# Replacements in a nanobody against a PadR family regulator

The starting design is a 124-residue nanobody that rests its CDR2 and CDR3 loops against helices and adjoining loops of the target, a transcription regulator PadR N-terminal domain-containing protein.

Target sequence: MTEISSDILRGYTDLIILYILYETPSYGYEISKTITEISQEKLIMKETTLYSAFKRLEKSNYIESFKSEKEDRSRRTYYRITDNGKKYYLEKTKEWDLTKQIIEKFII

Starting nanobody: QVQLVESGGGLVQAGGSLRLSCAASGRTDGIGAMGWFRQAPGKEREFVAAITLLTGRTYYADSVKGRFTISRDNAKNTVYLQMNSLKPEDTAVYYCAATDLGRDPLDESEYAYWGQGTQVTVSS

In silico complex, binder last:
């Protein structure tokens, strides 16, 4: 019983992606692989979920896309976090702290 | 406000191994990635390897892939470069460098902090 239901994680997809991009620019496959590694394979984010989140975050101006200048690799769409995205990420981490404090009062 | 100190360089025969260390001090909580660059005499400095400190993502130049391994010890604010199967072409001054958070570890121009360098000489 070590799996986490998608219903529980639904509201945290954007936070998880922004955490990764807070550190470095990255691209879809690399982001997915990093999520799997950090969660020790307990969270495997579907491609459709990931690209939906990219569209949402980009529309909100929390991330922006660009093309890598490295010619020896396939041409990939990279994402980087914006200043608005950094602010939003930090707000969401405070919201998570409050959520955790509240829910813990109802756990035996 | 970040200082980087390399160690572990030296002279080694071809086929041998060396381990470089880079210790970070000062305001290290804002570092995104740490990496290694090298410069041989008369050549441009080139990327060797990098690691992101939060997520542990590693990057390698094609010329060292499979022979070099970058790793981190966040408790000591230190990264290591294990260099195996060394070749005379690996002879260079090796520089440790670090980025602020949010920077591209594959882009040399985004590295804000640099060490003084350590000489690695591989004899045939």
């Amino acid at each position: 019983m070590t799996e986490i239901s998608s219903d529980i994680l639904r509201g945290y997809t954007d936070l998880i992606i922004l955490y990764i991009l807070y550190e470095t620019p990255s691209y879809g496959y690399e982001i997915s692989k990093t999520i799997t590694e950090i969660s020790q394979e307990k969270l495997i984010m579907k491609e459709t979920t990931l690209y939906s989140a990219f569209k949402r975050l980009e529309k909100s101006n929390y991330i922006e896309s660009f093309k890598s200048e490295k010619e020896d690799r396939s041409r990939r769409t990279y994402y980087r976090i914006t200043d608005n995205g950094k602010k939003y990420y930090l707000e969401k981490t405070k919201e998570w702290d409050l959520t955790k404090q509240i829910i813990e009062k109802f756990i035996i | 406000q970040v200082q980087l100190v390399e160690s572990g360089g030296g002279l080694v025969q071809a086929g041998g191994s060396l381990r470089l260390s880079c210790a970070a001090s000062g305001r290290t909580d804002g570092i995104g990635a740490m990496g290694w660059f090298r410069q041989a005499p008369g050549k441009e400095r080139e990327f060797v390897a990098a690691i992101t400190l939060l997520t542990g993502r590693t990057y390698y130049a094609d010329s060292v892939k499979g022979r070099f391994t970058i790793s981190r010890d966040n408790a000591k604010n230190t990264v290591y470069l294990q260099m195996n199967s060394l070749k005379p072409e690996d002879t260079a001054v090796y520089y440790c460098a670090a980025t602020d958070l949010g920077r591209d570890p594959l882009d040399e121009s985004e590295y804000a902090y640099w060490g003084q360098g350590t000489q690695v000489t591989v004899s045939s």

Numbering is sequential along each chain and follows no antibody scheme. All structures and binding effects here are computed predictions, not laboratory measurements.

Binder residues Thr52 through Thr55 surround target Glu23 with hydrogen bonds. Binder Arg57 forms salt bridges with target Glu30 and Glu37, while Tyr59 hydrogen-bonds to that same Glu30. In CDR3, Leu101 and the Gly102 backbone engage target Tyr22 and Glu23.

Each mutant is built on the running best, initially this design, and compared with it. Replacements carry forward only when the mutant improves on it.

## R57H and L106Y

With R57H and L106Y, predicted affinity decreases sharply. No reliable binding arrangement emerges. Histidine is shorter than arginine and mostly neutral, so it may forfeit the salt bridges to target Glu30 and Glu37, although the bulky tyrosine could also be responsible.

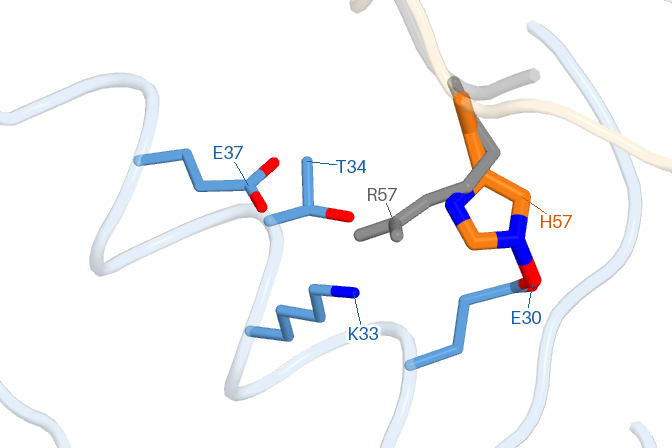
R57H, with the old side chain gray, the new one orange, and target Glu30, Lys33, Thr34 and Glu37 blue. The close-ups each come from a single predicted structure, whose polar contacts are dashed; the text counts only contacts that most of the models share.

## R103K and L106V

R103K with L106V leaves predicted affinity essentially unchanged. Binder Lys103 only brushes the target, as arginine does. Position 106 trades a glancing contact with target Lys70 for packing against Arg73, to no evident benefit.

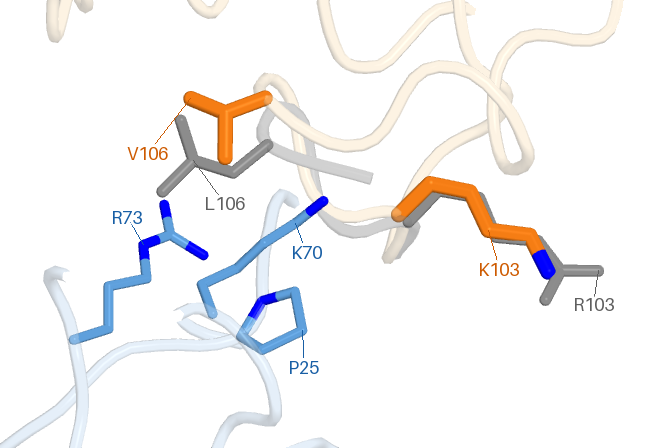
R103K and L106V beside target Pro25, Lys70 and Arg73.

## L54R and R103G

The mutant carrying L54R and R103G is expected to be a stronger binder and becomes the running best. Binder Arg54 keeps leucine's backbone hydrogen bond and packing with target Glu23 but leaves Tyr19. Position 103 remains peripheral, and binder Thr52 loses its hydrogen bond to target Glu23. These contacts do not explain the gain.

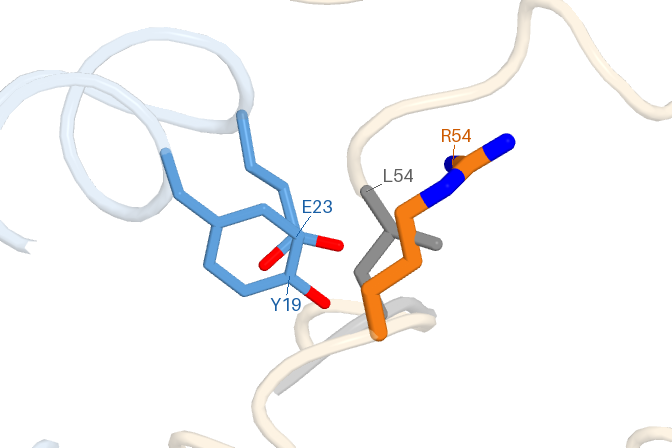
L54R with target Tyr19 and Glu23.

## P105R and L106I

Predicted affinity decreases greatly with P105R and L106I. In the running best, Pro105 lies against target Thr24 and Leu106 against target Arg73, whereas the mutant cannot be placed with confidence. Losing proline's rigidity may unsettle CDR3, but neither replacement is tested alone.

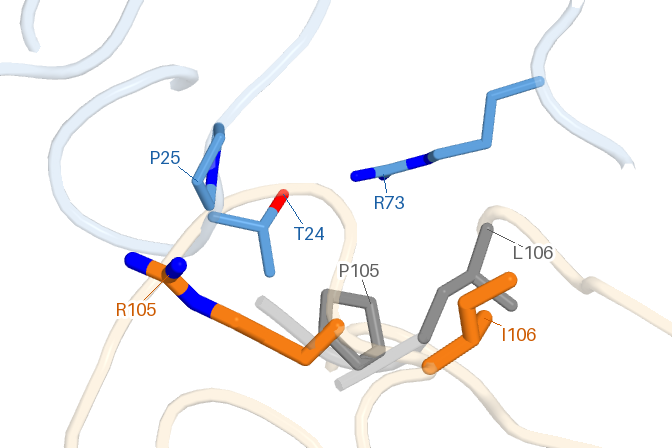
P105R and L106I laid onto the earlier design's pose, near target Thr24, Pro25 and Arg73.

## T52S and L106Y

T52S plus L106Y is expected to give a much weaker binder. Its position on the target is uncertain. Serine lacks a methyl group that may help binder Thr52 fit against target Glu23 and Thr24. Both mutants containing Tyr106 so far fare badly, which makes it suspect too.

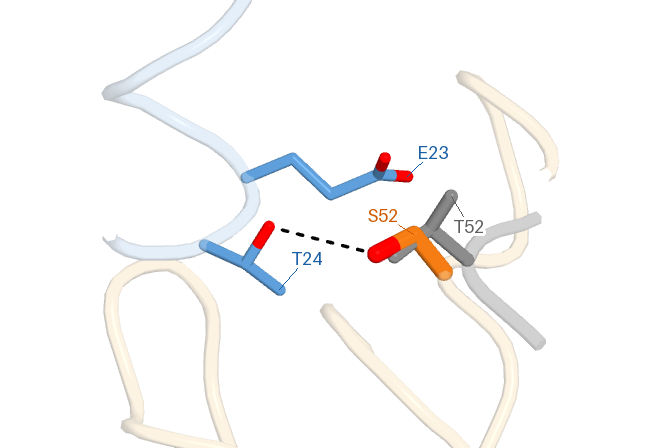
T52S next to target Glu23 and Thr24.

## T55V and G103L

Combining T55V and G103L brings a large decrease in predicted affinity. Binder Val55 reaches target Tyr19 but loses threonine's side-chain hydrogen bond to Glu23 and its contact with Thr34. Binder Leu103 hardly meets the target, yet nearby Asp104 and Asp107 lose their packing against target Pro25 and Lys70. Either loop could account for the drop.

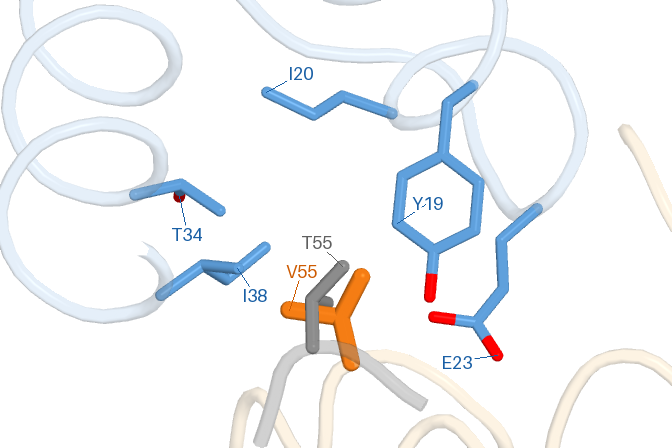
T55V among target Tyr19, Ile20, Glu23, Thr34 and Ile38.

## Y59S and L101G

The Y59S and L101G mutant is expected to be a far weaker binder. Ser59 gives up tyrosine's hydrogen bond and packing with target Glu30. Gly101 gains a backbone hydrogen bond to target Lys86 but loses the contact with Tyr22, and binder Gly102 loses its bond to target Glu23. Trimming both side chains probably removes too much support.

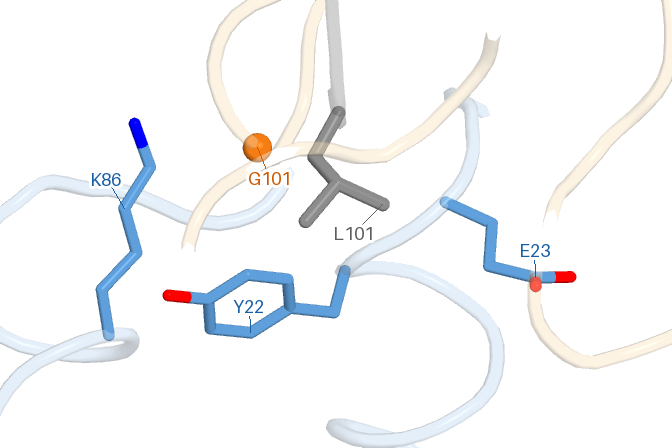
L101G with target Tyr22, Glu23 and Lys86.

## L101P and G102A

After L101P and G102A, predicted affinity decreases. Binder Pro101 still touches target Tyr22, and Ala102 retains the backbone hydrogen bonds to target Tyr22 and Glu23. The contacts reveal no cause, though a more restricted backbone might be strained here.

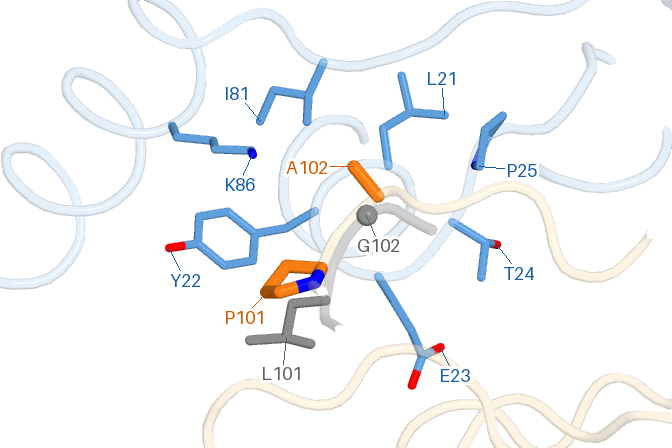
L101P and G102A near target Leu21 through Pro25, Ile81 and Lys86.

## L53W and R54F

L53W together with R54F is expected to make a weaker binder. Both positions keep their backbone hydrogen bonds to target Glu23, and binder Thr52 regains its own bond to it. The aromatic rings find no new partners, but the decline has no clear explanation in the contacts.

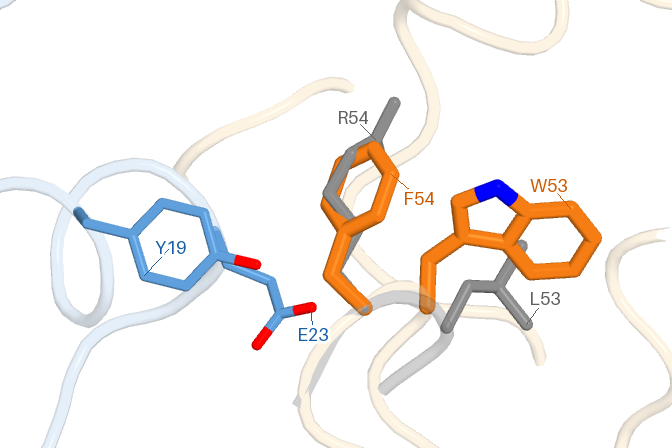
L53W and R54F beside target Tyr19 and Glu23.

## T55I and R57I

Predicted affinity increases with T55I and R57I, and this mutant becomes the running best. Binder Ile55 loses threonine's side-chain hydrogen bond but adds target Tyr19 and Ile20 to its packing against Glu23, Thr34 and Ile38. A larger hydrophobic side chain plausibly fills this partly nonpolar patch better, and the earlier valine reaches neither Ile20 nor Thr34.

Binder Ile57 stays against target Glu30, giving up the Glu37 salt bridge and Thr34 hydrogen bond while removing a positive charge near Lys33. Binder Thr52 and Tyr59 gain hydrogen bonds to target Glu23 and Thr24, respectively. Either replacement, or both, may supply the benefit.

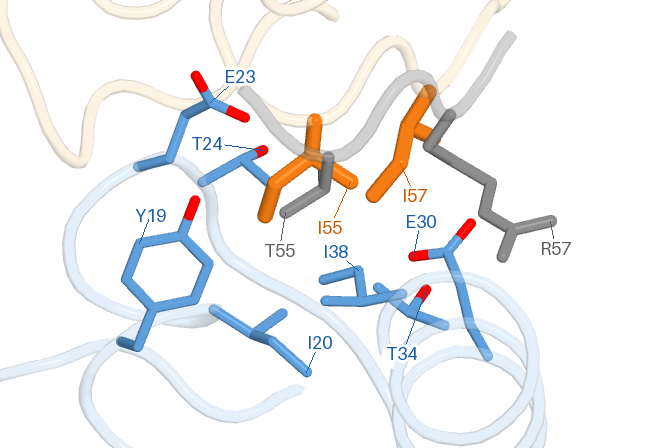
T55I and R57I with target Tyr19, Ile20, Glu23, Thr24, Glu30, Thr34 and Ile38.

## T52R and D104W

With T52R and D104W, the nanobody is expected to be a much weaker binder. Arg52 leaves target Glu23 and Thr24 for a salt bridge with Glu30 and a hydrogen bond to Thr34. Position 104 moves from target Pro25 to Lys33. The whole binder shifts, and its new contacts apparently fail to make up for the old ones.

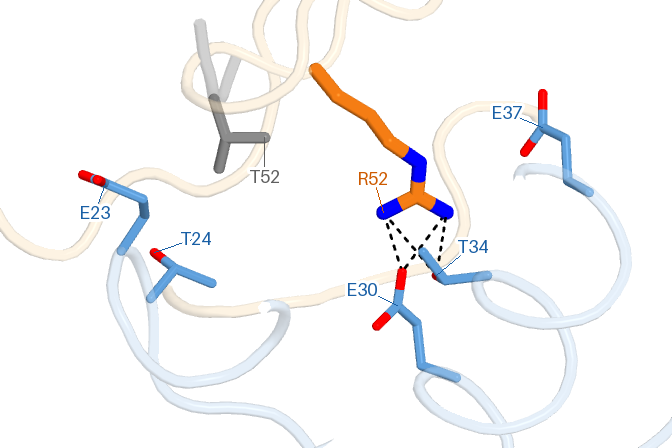
T52R amid target Glu23, Thr24, Glu30, Thr34 and Glu37.

## G32M and G103S

G32M and G103S decrease predicted affinity steeply. Met32 in CDR1 makes fuller contact with target Glu23 than glycine does. However, binder Gly102 loses its backbone hydrogen bonds to target Tyr22 and Glu23, and Ile55 parts from target Ile38. Added bulk may be displacing these anchors.

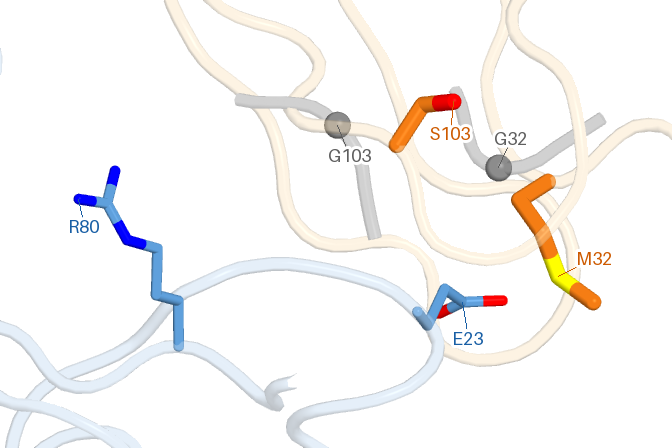
G32M and G103S with target Glu23 and Arg80.

## L53F and I55N

A weaker binder is expected from L53F and I55N. Position 53 only grazes target Glu23 either way. Binder Asn55 adds hydrogen bonds to target Tyr19 and Glu23 but loses Ile20 and Ile38, suggesting that nonpolar packing is worth more here. Binder Tyr59 also loses its bond to target Thr24.

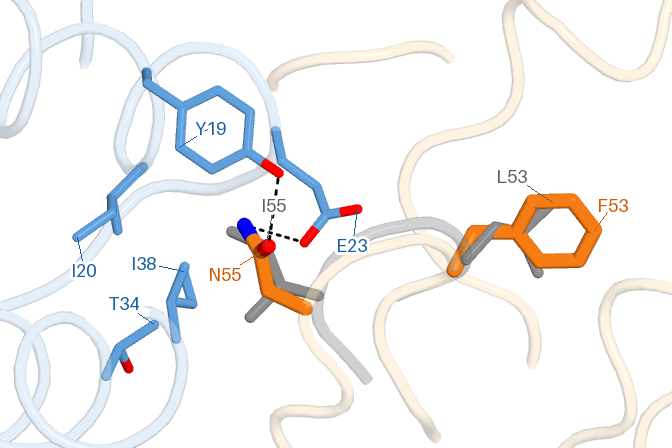
L53F and I55N near target Tyr19, Ile20, Glu23, Thr34 and Ile38.

## I57V and Y59F

Predicted affinity decreases when I57V is paired with Y59F. The shorter Val57 scarcely reaches target Glu30, and Phe59 lacks the hydroxyl that bonds to target Thr24. Either loss could explain the result.

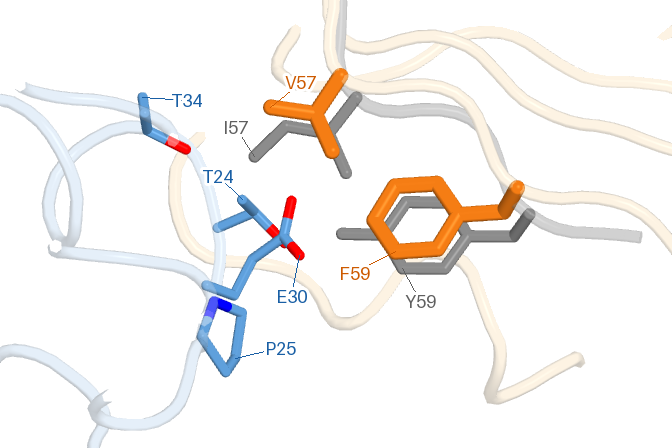
I57V and Y59F beside target Thr24, Pro25, Glu30 and Thr34.

## R54G and G56K

The mutant with R54G and G56K is expected to be a far weaker binder. It yields no dependable complex. Removing Arg54's packing against target Glu23, or replacing a glycine that may help CDR2 turn, could disturb the loop's grip.

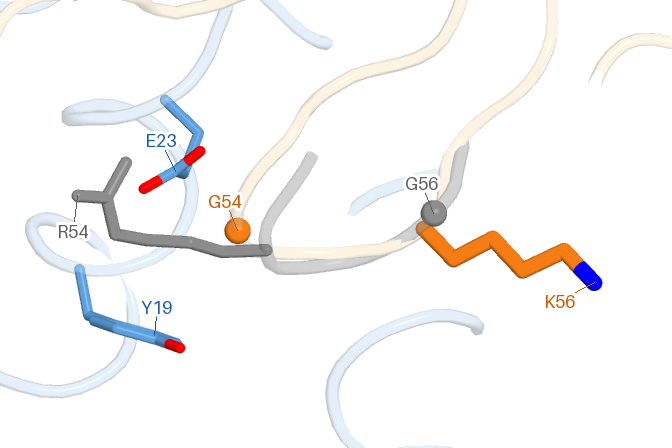
R54G and G56K with target Tyr19 and Glu23.

## G32E and T52L

For G32E with T52L, predicted affinity decreases markedly. The binding geometry is unresolved. Leucine cannot reproduce Thr52's side-chain hydrogen bond to target Glu23, and binder Glu32 may bring a repelling charge close to that same residue.

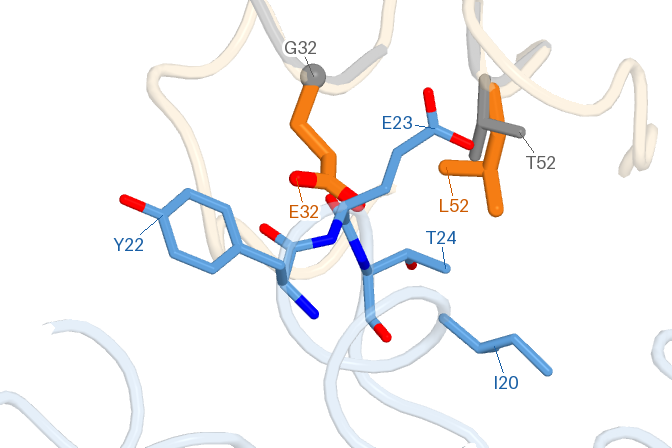
G32E and T52L laid onto the earlier design's pose, with target Ile20, Tyr22, Glu23 and Thr24.

## The final design and what the predictions favor

The overall best carries L54R, T55I, R57I and R103G. It is expected to be a much stronger binder than the start, with moderate confidence in the modelled interface.

Final sequence: QVQLVESGGGLVQAGGSLRLSCAASGRTDGIGAMGWFRQAPGKEREFVAAITLRIGITYYADSVKGRFTISRDNAKNTVYLQMNSLKPEDTAVYYCAATDLGGDPLDESEYAYWGQGTQVTVSS

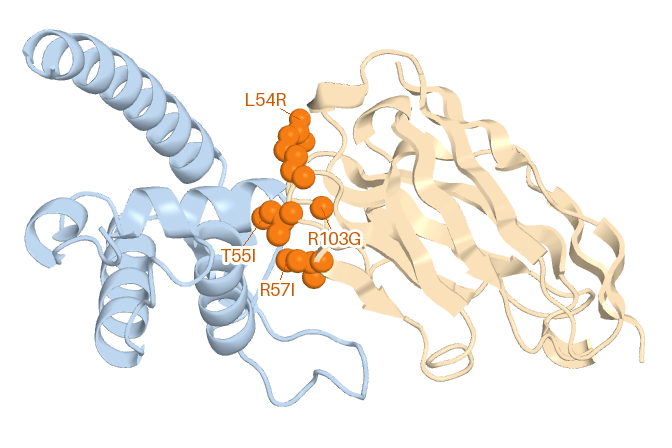
The final complex, with the target pale blue, the binder pale orange and side chains that differ from the start as orange spheres.

The predictions favor a binder centered on target Glu23, holding it with the Thr52 hydroxyl and the backbones of residues 54, 55 and 102. They favor hydrophobic packing around that center: binder Ile55 against target Tyr19, Ile20, Thr34 and Ile38, Ile57 against target Glu30, and Leu101 against target Tyr22. At the edges, binder Tyr59 offers a hydroxyl to target Thr24, Leu106 meets target Lys70 and Arg73, and Glu110 pairs with target Arg80.

Because the replacements come in pairs, the cautions are tentative. The predictions disfavor mutants that replace the final binder's glycines at 32, 56, 102 or 103, alter Thr52 or Pro105, put aromatics at 53 or 106, or trim Tyr59 and Leu101. They also give little reason to add a salt bridge or hydrogen bond at the expense of the fit around target Glu23.